Our target was a DUF3168 domain-containing protein: MTTATTTVIAELARRVGVPVSSRMPGTPKPQAFIIVSRIGGGMEDWAIRGPRFLVECYAHTELDAEALAETVYEAWVRMRSGQIQSTTIDTLTRYDDPDPKLCRFQFTGGVRLLAH

We started from this nanobody, numbered sequentially rather than by an antibody scheme: QVQLVESGGGSVQAGGSLRLSCAASGNISDFIAMGWFRQAPGKEREGVAALNVIPGKTYYADSVKGRFTVSLDNAKNTVYLQMNSLKPEDTALYYCAASRKFPVGGFLLASQYAYWGQGTQVTVSA

This is the structural model for those sequences.
């Protein structure tokens, strides 16, 4: 059984060429990676779920983080599967992690999932 | 199996133009990055122009900015390099390359690319 978060992670990972997970990776961290966190959303009706996510794009340089975020942002917009019916997306913003060795761009977005 | 086949190379006088093509046997929408690299005799392979395929963003070496343009035609499964205002220094064997992984450190780093063509020669005479 997969959660909404697990479904989104798996689909995004198939489309982008870096690790995607729900938790910060351990040391040593990948040179570039993505964290997907559930931030809300629920049942829209009996057949459709509408979860919302924070998508954080990390790299060790600002240039890599921005380029990664542009890749992920466009991948998210186009993301469709048997379970994923549509996506919504908010503005991509730079929002650095407190760790000075990491650069981060992020966006929030929604996914409409079939309940079954 | 992915195969990349370059064409369009040749000889041209300085100031001239050439258009290189790279036909892919696989679906190029599956790549994260595609690009052009070149190697002159006695030198290391260097990045010339590349695409972050999904958003369509382009990257160029400083030495070719304003003269070269990389583009992608998904319908023809082909990436192009338009080379204008050619200089003798542009003489090299030109390679098409692709990656399924995000190229950390930049899109012009040859070490980040796993799929390579055989190359097409470009010779620019003074």
């Amino acid at each position: 059984m997969t959660t909404a978060t697990t479904t989104v992670i798996a689909e995004l990972a198939r489309r982008v060429g870096v690790p995607v997970s729900s938790r910060m990776p351990g040391t040593p961290k990948p040179q570039a990676f993505i964290i997907v966190s559930r931030i809300g959303g629920g049942m829209e009706d009996w057949a459709i779920r509408g979860p919302r996510f924070l998508v954080e794009c990390y790299a060790h340089t600002e240039l890599d983080a921005e380029a990664l975020a542009e890749t992920v942002y466009e991948a998210w917009v186009r993301m469709r599967s048997g379970q994923i019916q549509s996506t919504t997306i908010d503005t991509l913003t730079r929002y650095d992690d407190p760790d000075p060795k990491l650069c981060r761009f992020q966006f929030t977005g929604g996914v409409r999932l079939l309940a079954h | 199996q992915v195969q990349l086949v370059e064409s369009g190379g040749g000889s041209v006088q300085a100031g001239g133009s050439l258009r290189l093509s790279c036909a892919a046997s696989g679906n190029i929408s599956d790549f994260i990055a595609m690009g052009w690299f070149r190697q002159a005799p006695g030198k290391e392979r260097e990045g010339v122009a590349a695409l972050n395929v999904i958003p369509g963003k382009t990257y160029y070496a400083d030495s070719v900015k304003g003269r070269f343009t990389v583009s992608l035609d998904n319908a023809k499964n082909t990436v192009y390099l338009q080379m204008n205002s050619l200089k003798p220094e542009d003489t090299a064997l030109y390679y098409c390359a692709a990656s399924r992984k995000f190229p950390v450190g930049g899109f012009l780093l040859a070490s980040q690319y796993a799929y390579w063509g055989q190359g097409t020669q470009v010779t620019v005479s003074a």

The site combined a helical face of the target, from D64 to R78, with the nearby stretch R14 to V18 and the pair Q31 and A32. Every structure and effect on binding here was predicted by computer, not measured.

## I32V/Q112K

Let's begin in the binder's CDR1, where I32 rested against target V16; Q112, in CDR3, had no lasting contact. With I32V/Q112K, predicted binding improved, and this variant became the reference, the best design so far and the base for further edits. V32 still met target V16, while binder P55 lost contact with target E70. The contacts didn't explain the gain, and neither edit was tested alone.

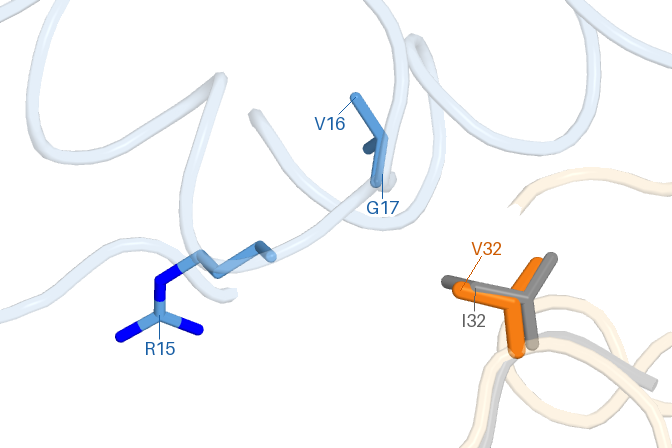
I32V beside target R15, V16 and G17, with the old side chain gray, the new one orange and target residues blue. The close-ups each come from a single predicted structure, whose polar contacts are dashed; only those that persist from model to model count as bonds in the text.

## G105R

G105R replaced a CDR3 glycine whose backbone hydrogen-bonded to target D64. The predicted effect was strongly negative, and the binder could not be placed reliably. You might have expected a salt bridge, but perhaps the loop had no room for arginine, or needed glycine's backbone freedom.

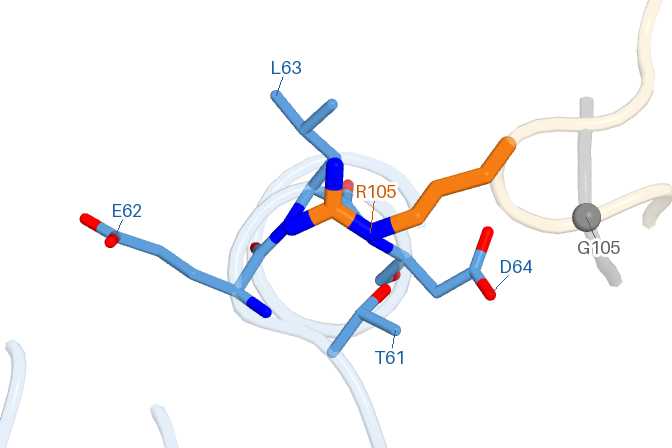
G105R laid onto the reference pose, near target T61 to D64.

## F102E

In CDR3, F102 lay against target V18, A67 and L68 and shared a backbone hydrogen bond with target G17. F102E was predicted to weaken binding greatly. No dependable complex emerged, plausibly because burying a carboxylate on that nonpolar patch was costly.

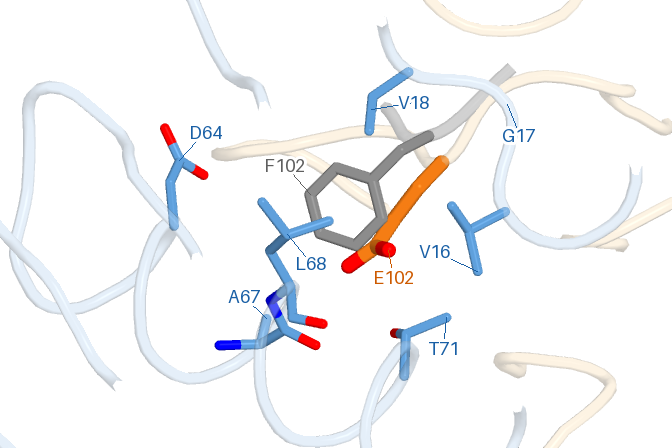
F102E superimposed on the reference pose, with target V18, A67 and L68.

## V104I/G106S

Further along CDR3, V104 touched target Q31, and G106 grazed target D64. With V104I/G106S, predicted affinity decreased. I104 reached both Q31 and A32 of the target, while S106 had no consistent partner. Either added bulk or the loss of a flexible glycine may have strained the loop.

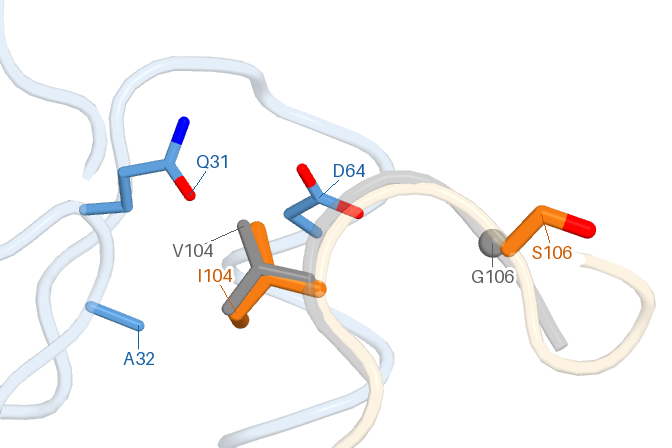
V104I/G106S with target Q31, A32 and D64.

## P55T

Now to CDR2, where P55 leaned on target T71. P55T was predicted to strengthen binding and was carried into the reference. T55 kept that contact, but things shifted elsewhere: binder F102 gained contact with target T71 and moved its backbone hydrogen bond from target G17 to V16, and binder K57 lost its salt bridge to target E70. Removing proline's constraint may have let the loops settle better.

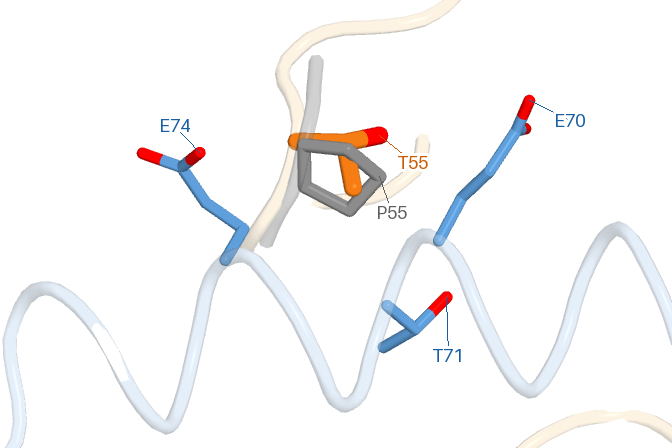
P55T beside target E70, T71 and E74.

## F102W/G106N

Binder F102 now sat on target A67, L68 and T71, and binder G106 still brushed target D64. F102W/G106N was heavily disfavored by the calculation. W102 kept those partners and added target V18, with its backbone bond returning to target G17. N106 made no stable contact, and binder T55 gained target E74. The larger ring may have shifted the fit, though asparagine could also have been responsible.

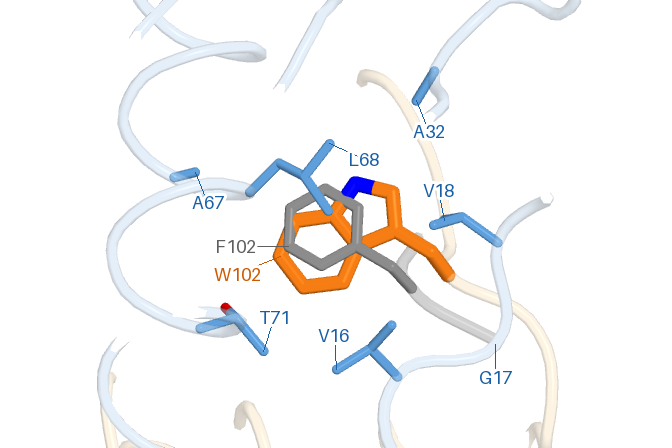
F102W among target G17, V18, A67, L68 and T71.

## D30S

D30S removed a negative charge from CDR1, at a residue that only skimmed target R14. Predicted binding was essentially unchanged, so the reference kept D30. Serine skimmed the same arginine, which suggested that the charge had contributed little.

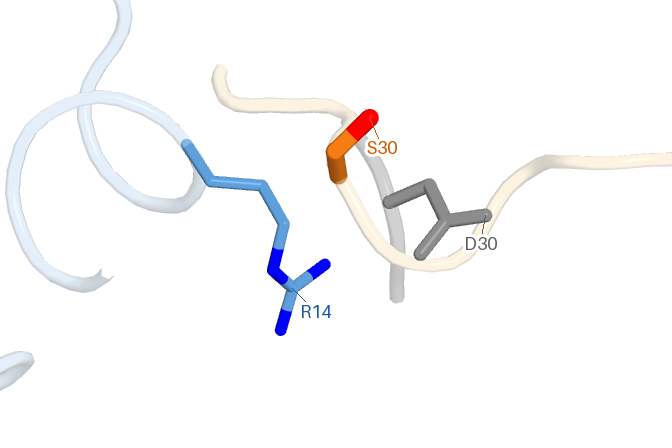
D30S next to target R14.

## F102Y

What about adding a hydroxyl to the binder ring lying on target A67, L68 and T71? F102Y reduced predicted binding. Tyrosine hydrogen-bonded to the target backbone at V16, G17 and L68 and touched V18, but left A67. Binder G105 also lost its bond to target D64. Accommodating the hydroxyl probably displaced the loop, at a cost the new bonds didn't repay.

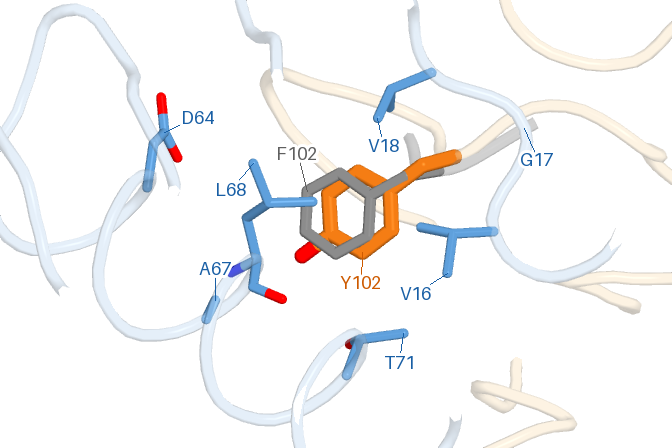
F102Y with target V16 to V18, D64, A67, L68 and T71.

## F102S

F102S exchanged that same ring on the target helix for a small polar side chain. Predicted affinity decreased sharply, and the binder's position became uncertain. Serine was presumably too short and too polar to cover the patch.

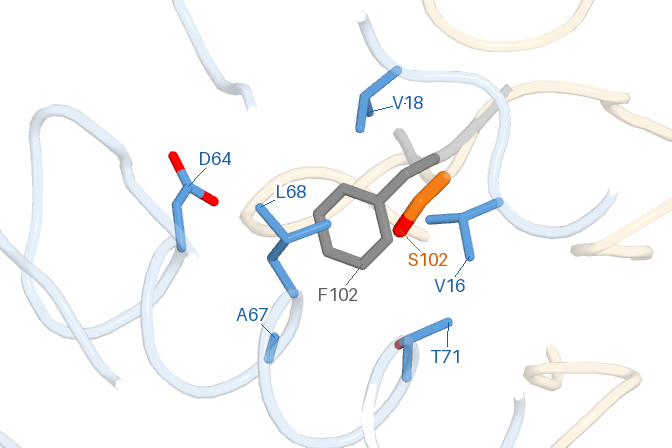
F102S overlaid on the reference pose, near target A67, L68 and T71.

## V32S/G105N

V32S/G105N altered two binder contacts, the valine against target V16 and the glycine bonded to target D64. The calculation strongly disfavored the pair. S32 hydrogen-bonded to the backbone of target V16, while N105 lost the bond to target D64 and scarcely reached it. That echoed G105R, although losing valine's nonpolar contact may have mattered too.

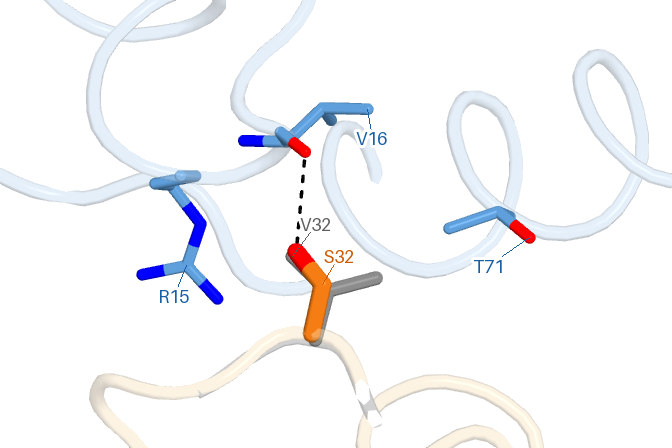
V32S with target R15, V16 and T71.

## V32I/F102P

V32I/F102P restored the original isoleucine facing target V16 and put proline where phenylalanine had bonded to that residue's backbone. Predicted binding was greatly reduced, with no trustworthy arrangement of the complex. Since the starting design accommodated isoleucine, proline was the likelier cause: it has neither an aromatic ring nor a backbone NH.

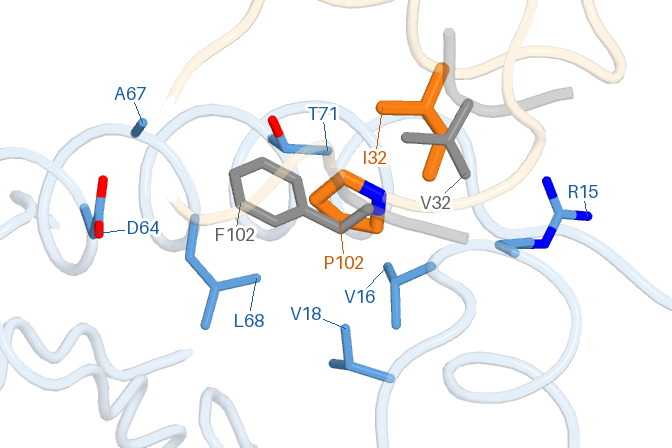
V32I/F102P with target V16, A67, L68 and T71.

## F102L

F102L kept the binder side chain over target A67, L68 and T71 hydrophobic, but made it smaller and branched. The predicted effect was large and negative. Leucine retained target L68 and T71 but lost A67 and the backbone bond to V16. Apparently the ring's shape and reach mattered, beyond simply being nonpolar.

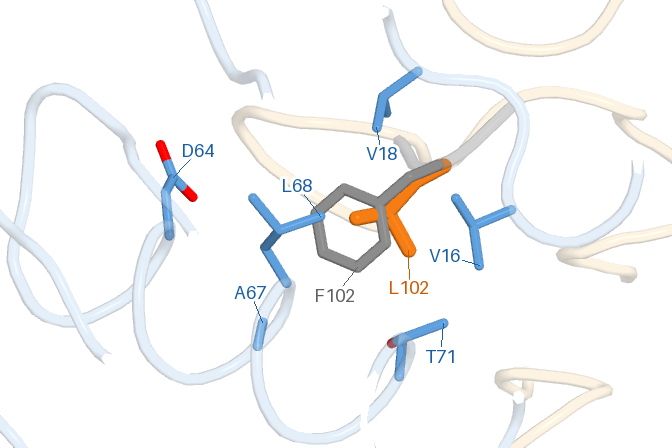
F102L beside target V16, A67, L68 and T71.

## V32L

Back in CDR1, V32L lengthened the side chain touching target V16. This was predicted to weaken binding. Leucine kept that contact and reached target T71, while binder T55 picked up target E74. The longer side chain may have nudged the neighboring loops out of their best fit.

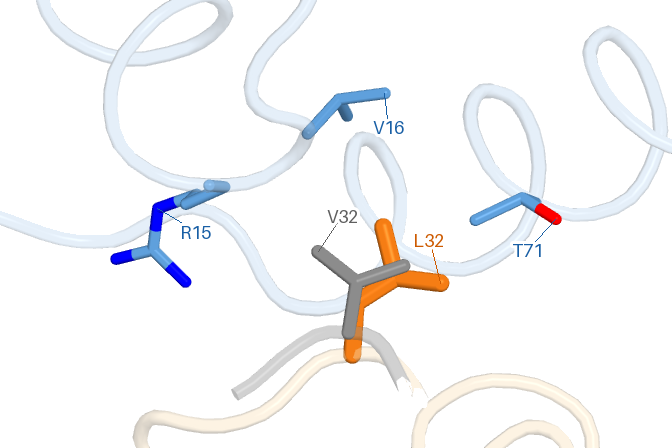
V32L near target R15, V16 and T71.

## V104H

V104H placed a polar ring where the binder's valine had met target Q31. Predicted affinity decreased. Histidine still touched that glutamine, and binder F102 added a backbone bond to target G17, so the contacts offered no clear explanation. Together with the V104I variant, this hinted at a preference for something compact.

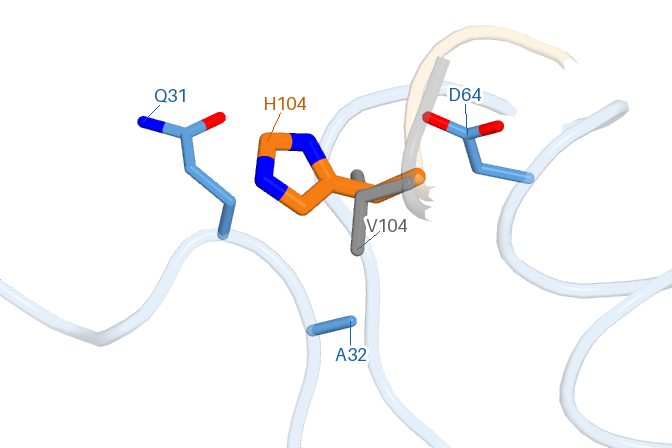
V104H with target Q31, A32 and D64.

## N52I/T55H

In CDR2, N52 hydrogen-bonded to target T71, and T55 rested against it. N52I/T55H reduced predicted binding substantially. I52 lost the bond and hardly touched that threonine, whereas H55 bonded to it and also contacted target E74. Binder I54 reached target R78, binder F107 met target A67, and binder K57 regained its salt bridge to target E70. Losing asparagine's bond may have outweighed all this, or histidine may have shifted the interface; the edits weren't separated.

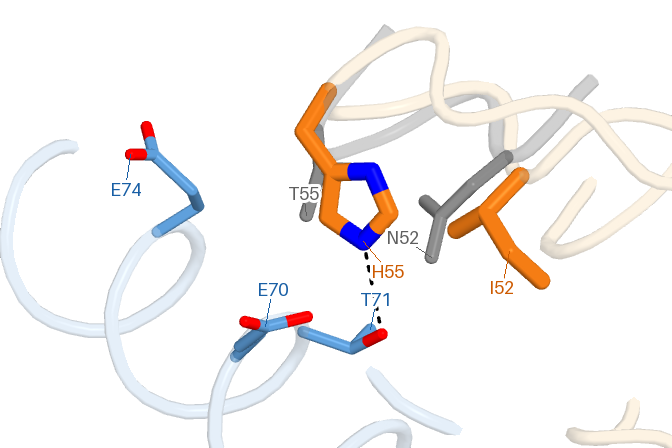
N52I/T55H with target E70, T71 and E74.

## V32W

V32W put a broad aromatic side chain at the binder's contact with target V16. It was predicted to weaken binding severely, and no convincing bound structure resulted. Tryptophan probably overfilled a space where even leucine had been disfavored.

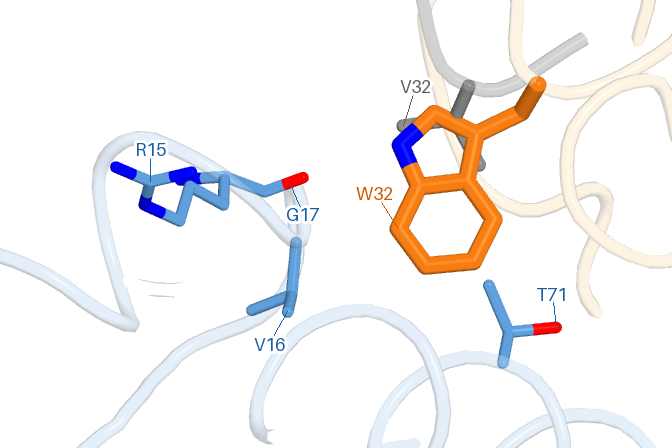
V32W near target R15, V16, G17 and T71.

## What the predictions favored

The best design was I32V/P55T/Q112K, with predicted binding greatly improved over the start and a confidently modelled interface: QVQLVESGGGSVQAGGSLRLSCAASGNISDFVAMGWFRQAPGKEREGVAALNVITGKTYYADSVKGRFTVSLDNAKNTVYLQMNSLKPEDTALYYCAASRKFPVGGFLLASKYAYWGQGTQVTVSA

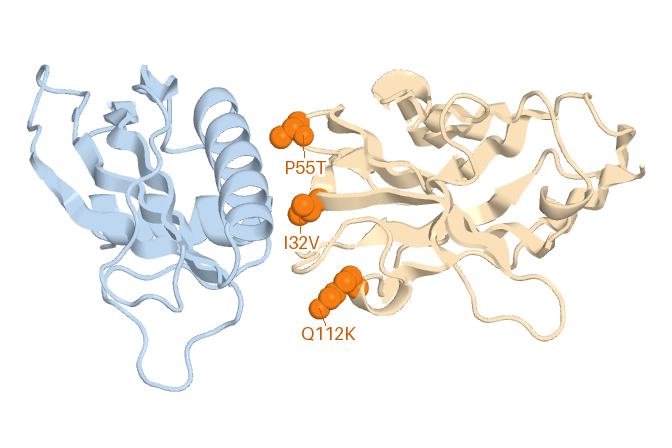
The whole final complex, with the target pale blue, the binder pale orange and side chains differing from the start as orange spheres.

So what did this target want? Most clearly, the predictions favored phenylalanine at binder position 102, covering target A67, L68 and T71, with its backbone bonded to target V16. Nearby, they favored compact binder V104 against target Q31 and binder G105 bonded to target D64. Binder K101 touched target G17 but was never varied.

In CDR1, the preferred design had a small hydrophobic valine at 32 against target V16. In CDR2, it had asparagine at 52 hydrogen-bonding to target T71, and threonine rather than proline at 55. Binder I54, also never varied, lay across target T71, E74 and A75.

The predictions argued against replacing binder F102, adding a side chain at 105, or putting bulk at 32 or 104. They also cautioned against chasing contacts, since several variants gained them while predicted binding fell.